# Side-chain changes in a minibinder for a FeoA-like protein

The target was a bacterial protein containing a ferrous iron transporter FeoA-like domain.

Target sequence, which may cover only one domain: MPVRLYDLIDGEIATVQSFTGDMELQSRLVEMGILPGIRIRRIKTAPMNGPIELKVRDYHVSLRQVDARNILINQ

Starting sequence of the 70-residue minibinder: SEIDRPMPPPPEDLTVPQLAAAVKFFIKEFKKNGGKVSDKDIEKTLAKLGYSKAQVKWLKRFLRQYFAQQ

Backbone model:
Amino acid sequence: MPVRLYDLIDGEIATVQSFTGDMELQSRLVEMGILPGIRIRRIKTAPMNGPIELKVRDYHVSLRQVDARNILINQ
Amino acid sequence: SEIDRPMPPPPEDLTVPQLAAAVKFFIKEFKKNGGKVSDKDIEKTLAKLGYSKAQVKWLKRFLRQYFAQQ
Repeated sequence: MPVRLYDLIDGEIATVQSFTGDMELQSRLVEMGILPGIRIRRIKTAPMNGPIELKVRDYHVSLRQVDARNILINQ
Repeated sequence: SEIDRPMPPPPEDLTVPQLAAAVKFFIKEFKKNGGKVSDKDIEKTLAKLGYSKAQVKWLKRFLRQYFAQQ
């Protein structure tokens, strides 16, 4: 079964596999540097369904949990 | 036979702004052409714009995965 970035636990590392969702979402993810084949680390999650902090390459980005449901990963 | 593999990382010489621009262009072409953008069109367009073979290969595979599921 596919695993989503949303399902990753804070501190874990995974490789981006693919996206679900529409082309506009994919364009935004690409602009953030979230790309199939890269490794990412889920750093922490803000409370009350707040954004997820990710380490992507040598920088950090903030991602909404709703968008994390559309990122399939491999561990 | 071959085993399905996850996407490799994008080539290191391809910047995020370049990737984003190319992806946006072909997503827009896909919408404009009623869901029709061939592999040949992707390869030809990117090669003319000076993308390397590795960059074209990665971008084509990325776009195919999404478009094939639409």

The site on the target centred on a helix bearing Met23, Glu24, Gln26, Ser27, Val30 and Glu31. Beside it lay strand residues Gln17 to Phe19 and the largely nonpolar stretch Leu35, Pro36, Gly37 and Ile38. The binder met this surface with an N-terminal loop and its first and third helices.

Each round made a change to the reference, meaning the best design up to that point. All structures, and all gains, losses and ties, were estimated by computation rather than measured.

Round 1. The change p.Leu19Ala shortened a residue in the binder's first helix that rested against target Leu35. By the model, the variant was far more likely to bind, and it became the reference. Alanine still reached Leu35, suggesting that a methyl group filled the available space and that leucine had crowded it.

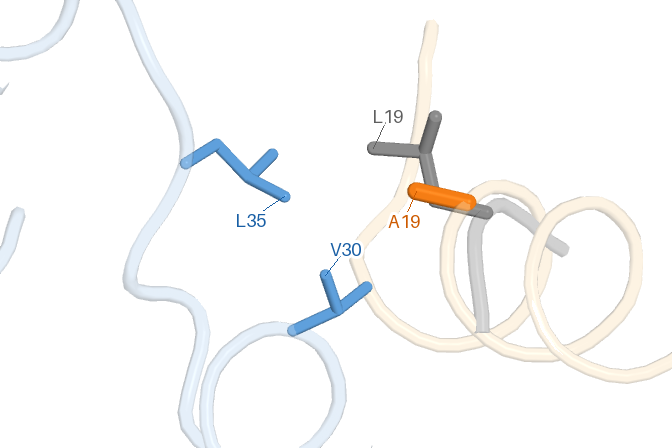
Binder change p.Leu19Ala beside target Val30 and Leu35, with the old side chain in gray, the new one in orange and target residues in blue. Dashes in these pictures mark polar contacts in a single prediction; the text goes by what most predictions agree on, which may be fewer bonds.

Round 2. In the binder's loop, p.Met7Tyr replaced a methionine that lay against target Pro36. The predicted chance of binding hardly moved, and methionine stayed. Tyr7 touched target Gln17, Pro36 and Gly37 and made a backbone hydrogen bond to Gln17, as did binder Arg5. Binder Gln69 also bonded to target Gln26, yet these additions brought no net benefit.

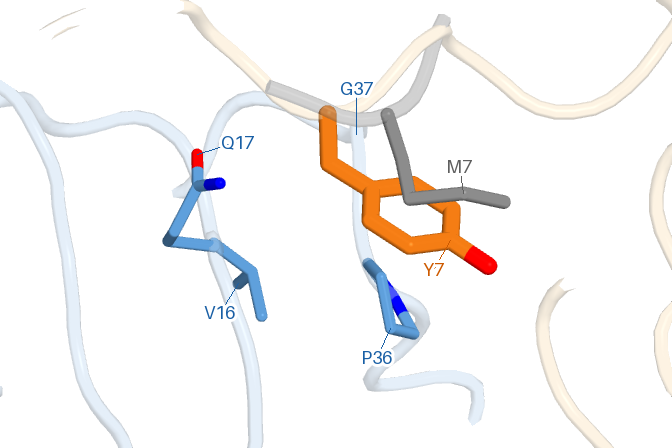
Binder change p.Met7Tyr with target Val16, Gln17, Pro36 and Gly37.

Round 3. The change p.Val56Ile enlarged a residue in the binder's third helix that had no stable contact with the target. The model judged binding about equally likely, so the reference stood. Isoleucine made no lasting contact either, which probably explained the indifference.

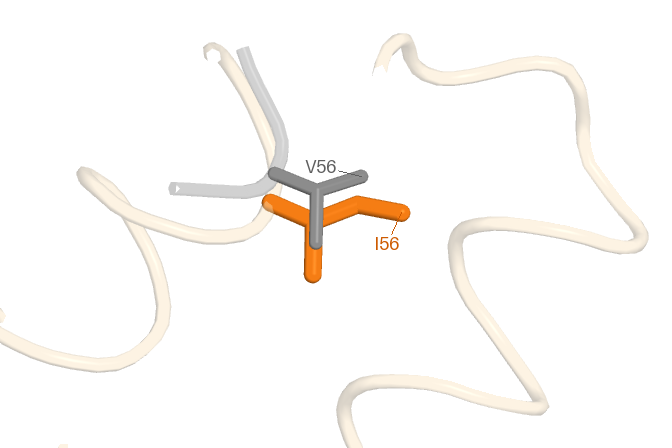
Binder change p.Val56Ile, with no target residue near enough to draw.

Round 4. With p.Ile27Thr, a first-helix residue that leaned on target Met23 became smaller and more polar. This design was more likely to bind, by the model, and was carried forward. Thr27 only grazed Met23. Binder Phe67 gained contact with that methionine while Lys31 lost it, and binder Gln69 formed a hydrogen bond to target Gln26. The benefit may have come from this resettling of neighbours.

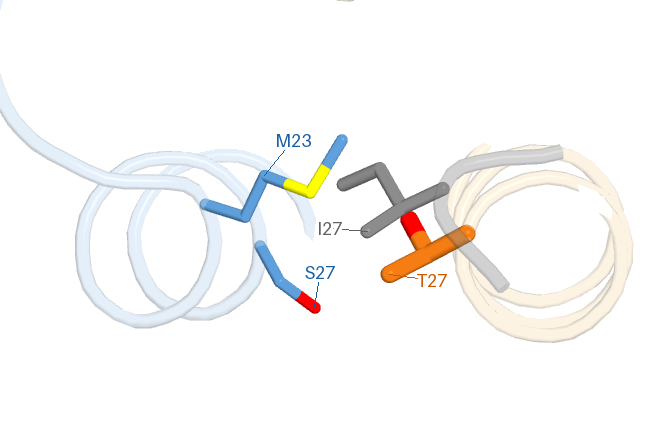
Binder change p.Ile27Thr near target Met23 and Ser27.

Round 5. In the binder's third helix, p.Gln69Ile removed an amide that hydrogen-bonded to target Gln26 and the backbone of target Phe19. Binding became less likely in the model, and glutamine was retained. Isoleucine merely brushed target Phe19, Thr20 and Gln26. A hydrocarbon side chain cannot form those hydrogen bonds, which plausibly accounted for the loss.

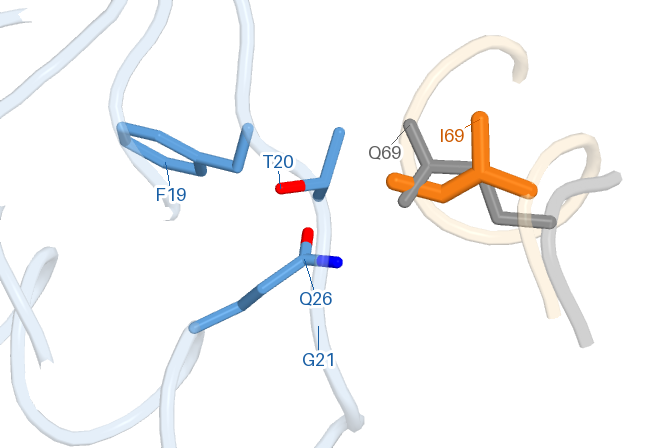
Binder change p.Gln69Ile with target Phe19, Thr20, Gly21 and Gln26.

Round 6. The change p.Pro6Leu replaced a binder loop proline that had no persistent partner on the target. The model rated the variant less likely to bind, and it was dropped. Leucine did reach target Gln17, so the contacts offered no clear explanation for the decline.

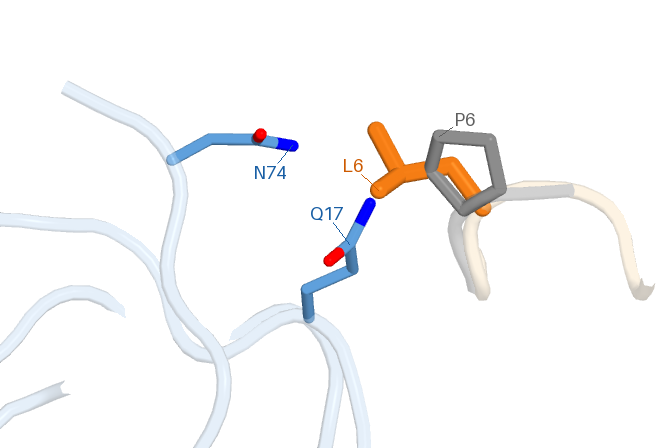
Binder change p.Pro6Leu near target Gln17 and Asn74.

Round 7. Further along the loop, p.Pro10Leu altered a proline nestled against target Leu35, Gly37 and Ile38. The variant was far less likely to bind, by the model, and was discarded. It could not be placed reliably on the target, leaving its contacts unknown. Proline's ring restrains the backbone, so it may have both shaped the loop and supplied a compact nonpolar surface.

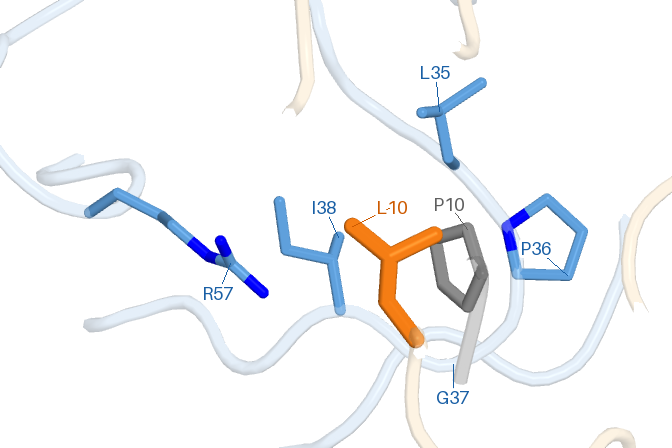
Binder change p.Pro10Leu with target Leu35, Pro36, Gly37, Ile38 and Arg57.

Round 8. The change p.Ala19Val added bulk where binder alanine met target Leu35. The modelled likelihood of binding fell, so alanine remained. Valine touched both target Val30 and Leu35, but binder Pro10 lost target Leu35 and binder Ala20 lost target Glu31. The branched side chain seemed to prop its neighbours away from the surface.

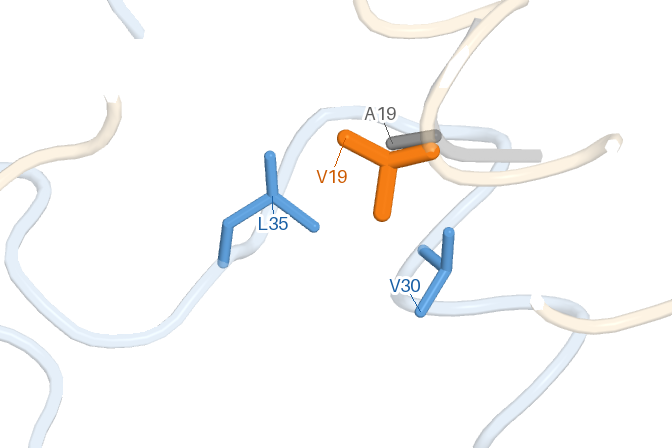
Binder change p.Ala19Val beside target Val30 and Leu35.

Round 9. Near the binder's N-terminus, p.Asp4Glu lengthened an acidic residue that did not consistently touch the target. The prediction was essentially unchanged, as was the reference. Glutamate kept the same charge and also found no regular partner, presumably leaving the interface undisturbed.

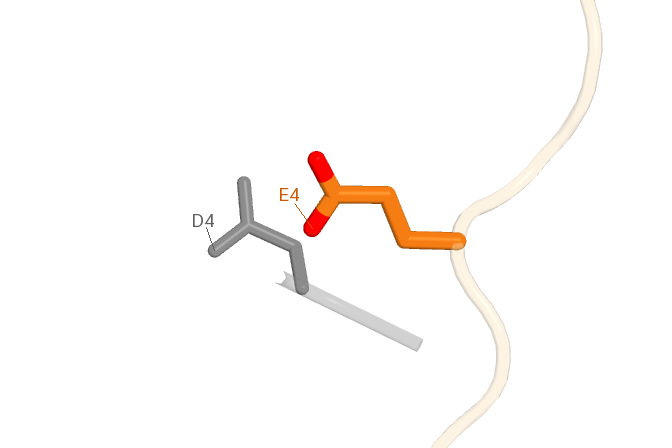
Binder change p.Asp4Glu, with the old binder overlaid on the new pose and no target residue close enough to show.

Round 10. The change p.Pro9His replaced a binder loop proline that only skimmed target Gly37. By the model, this design was about as likely to bind as the reference, and it was not adopted. Histidine settled against target Gly37 and Ile38, so there appeared to be room for its polar ring but little reward.

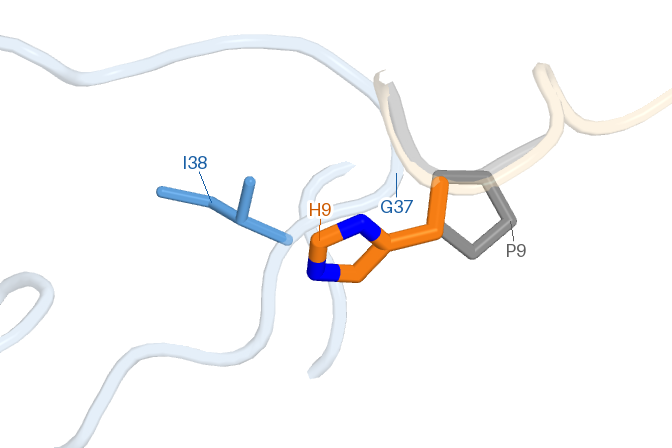
Binder change p.Pro9His near target Gly37 and Ile38.

Round 11. At the same position, p.Pro9Phe exchanged that proline, with its light touch on target Gly37, for a nonpolar aromatic residue. The model made binding far less likely, and proline stayed. Phenylalanine contacted target Gly37, Ile38 and Arg39, which did not explain the drop. Since histidine was tolerated, the larger, more hydrophobic ring was a likelier cause than the loss of proline.

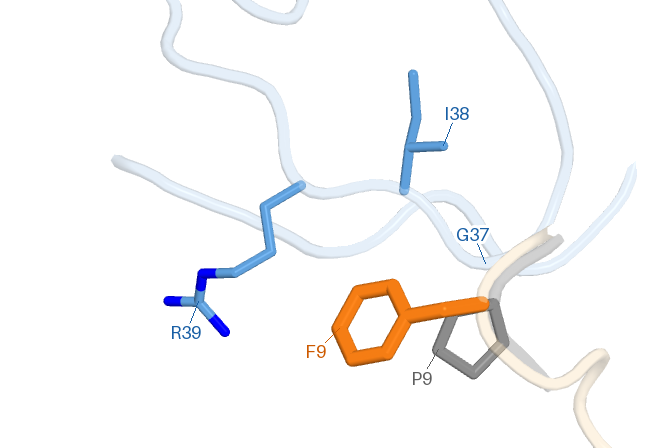
Binder change p.Pro9Phe with target Gly37, Ile38 and Arg39.

Round 12. The change p.Ala19Leu put leucine back in place of the binder alanine touching target Leu35. The result was far less likely to bind in the model and was set aside. Leucine reached target Val30 and Leu35, but binder Val16, Ala20 and Val23 lost their respective contacts with target Gly33, Glu31 and Val30. The penalty thus grew from valine to leucine, consistent with bulk here wedging the first helix off the target.

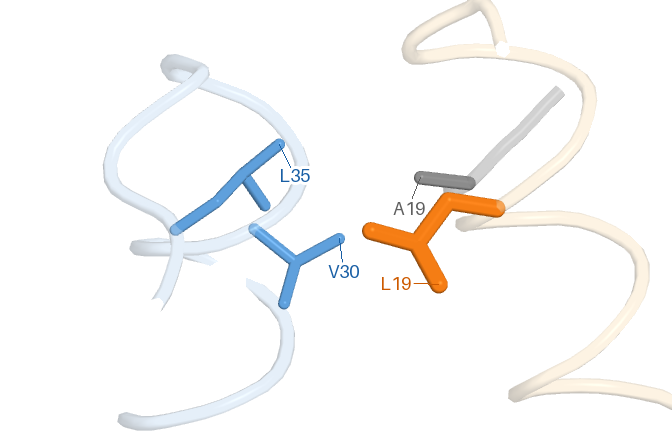
Binder change p.Ala19Leu beside target Val30 and Leu35.

Round 13. In the binder's first helix, p.Phe30Thr removed an aromatic ring that pressed on target Met23. The computed likelihood of binding dropped sharply, and phenylalanine was kept. Threonine scarcely reached Met23. Methionine packs well against aromatic rings, and a short polar side chain probably could not provide the same cover.

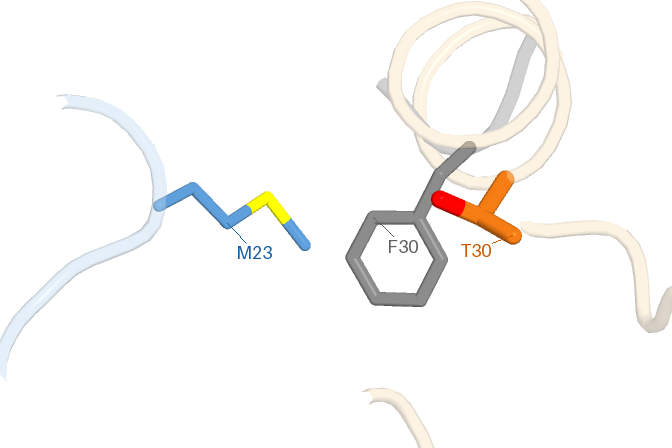
Binder change p.Phe30Thr next to target Met23.

Round 14. The change p.Thr27Phe placed a large ring where binder threonine lightly touched target Met23. The model found binding about as likely as before, and threonine remained. Phe27 contacted target Met23 and Gln26, and binder Lys31 regained Met23. However, binder Phe67 and Gln70 lost Met23, and binder Val23 lost target Val30. These shifts may have cancelled, and small size alone could not explain threonine's advantage over isoleucine.

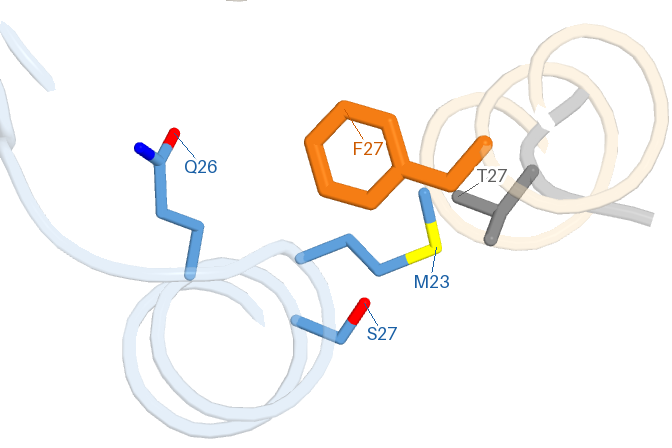
Binder change p.Thr27Phe with target Met23, Gln26 and Ser27.

Round 15. The change p.Val16Ala trimmed a first-helix residue that sat against target Gly33 and Arg57. Its predicted effect was neutral, so the reference held. Alanine made only glancing contacts, and binder Gln69 lost its bond to target Phe19. Binder Pro11 and Leu14 gained backbone hydrogen bonds to target Arg57, perhaps compensating.

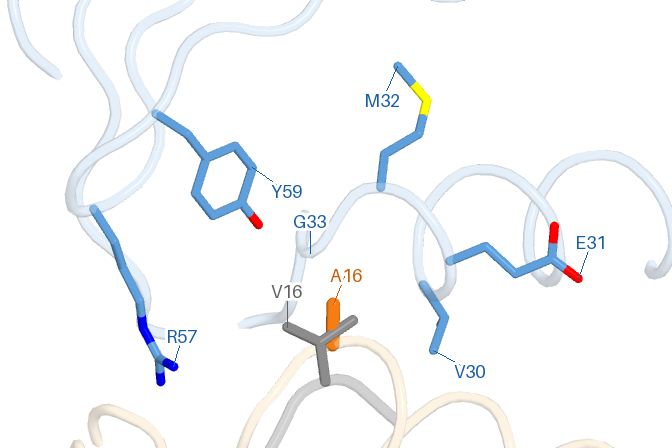
Binder change p.Val16Ala with target Val30, Glu31, Met32, Gly33, Arg57 and Tyr59.

Round 16. In the binder's third helix, p.Tyr66Met replaced a tyrosine lying against target Met23 and Gln26. The model rated this variant more likely to bind, and it became the reference. Methionine kept both contacts, while binder Lys31 returned to target Met23. A slimmer, flexible side chain may have let the surrounding residues fit together more comfortably.

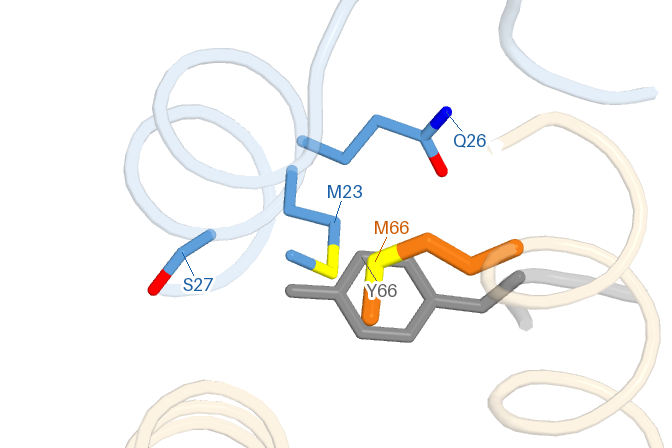
Binder change p.Tyr66Met near target Met23, Gln26 and Ser27.

Round 17. The change p.Phe30Tyr added a hydroxyl to the binder ring resting on target Met23. Binding was no more or less likely, by the model, and phenylalanine stayed. Tyrosine maintained the contact, although binder Lys24 lost its salt bridge to target Glu31. Alongside the threonine result, this suggested that the ring was the important feature.

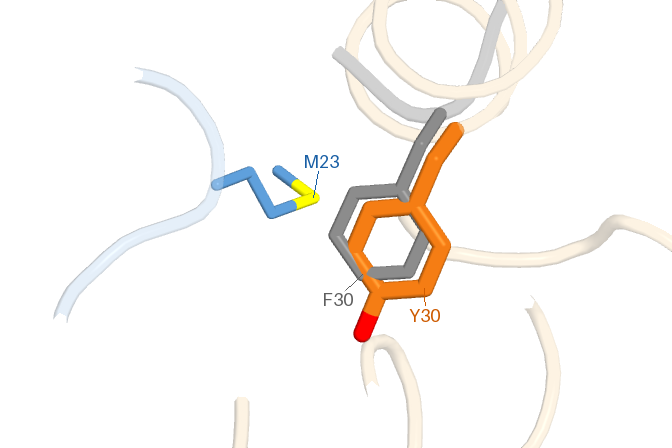
Binder change p.Phe30Tyr next to target Met23.

Round 18. In the binder's loop, p.Pro6Tyr replaced a proline that now faintly touched target Gln17. The modelled chance of binding stayed level, and the change was not kept. Tyrosine formed no stable contact. Proline therefore seemed dispensable here, and the earlier penalty appeared particular to leucine.

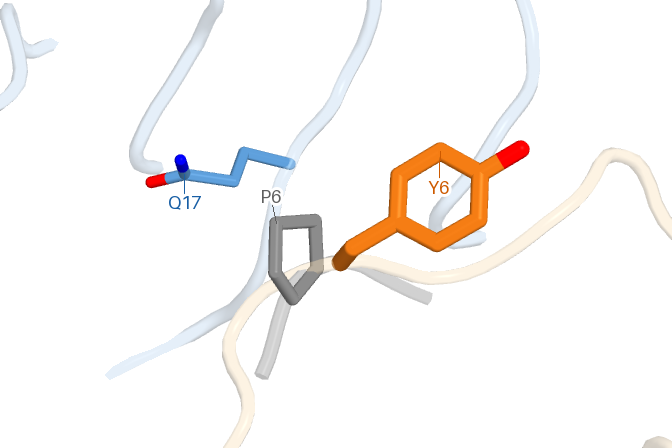
Binder change p.Pro6Tyr near target Gln17.

Round 19. The change p.Pro8Gln altered a binder loop proline that just brushed target Pro36 and Gly37. The two designs were similarly likely to bind in the model, leaving the reference in place. Glutamine made the same marginal contacts, implying that this side chain contributed little.

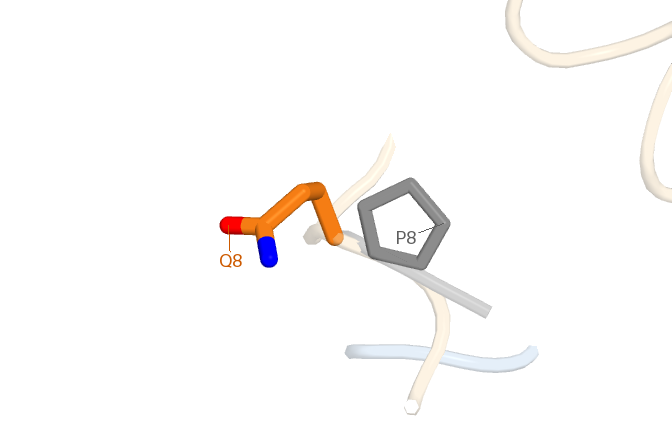
Binder change p.Pro8Gln, with no target residue near enough to draw.

The best design overall came from round 16 and combined p.Leu19Ala, p.Ile27Thr and p.Tyr66Met. By the model, it was far more likely to bind than the starting design, and its interface was predicted with confidence.

Final sequence: SEIDRPMPPPPEDLTVPQAAAAVKFFTKEFKKNGGKVSDKDIEKTLAKLGYSKAQVKWLKRFLRQMFAQQ

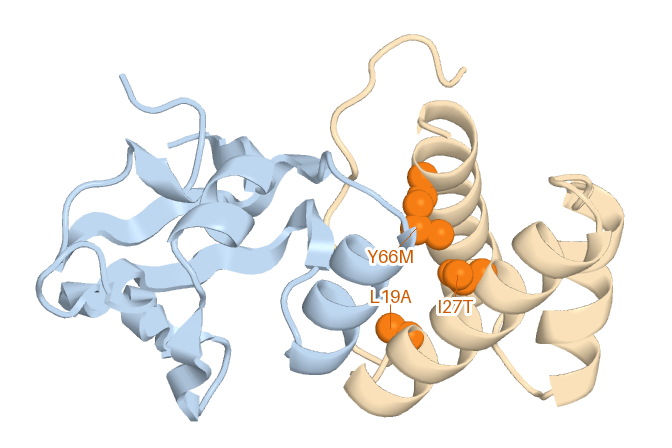
The whole final complex, with the target in pale blue, the binder in pale orange and side chains that differ from the start as orange spheres.

At the target's nonpolar patch, the predictions favored a close fit: alanine at binder position 19 against target Leu35, and proline at position 10 against target Leu35, Gly37 and Ile38. Binder Trp58 and Phe62 added aromatic packing around target Pro36, though neither was varied.

Around target Met23, they favored an aromatic ring at binder position 30, flexible methionine over tyrosine at 66, and threonine over isoleucine at 27, where phenylalanine did about as well. Binder position 69 was better served by glutamine, which could hydrogen-bond to target Phe19 and Gln26. Binder Lys24 and Lys31 formed salt bridges with target Glu31 and Glu24, respectively, but were not tested directly.

The changes to avoid in the binder, according to the predictions, were added bulk at 19, a short polar residue at 30, a hydrocarbon side chain at 69, phenylalanine at 9, and leucine at 6 or 10.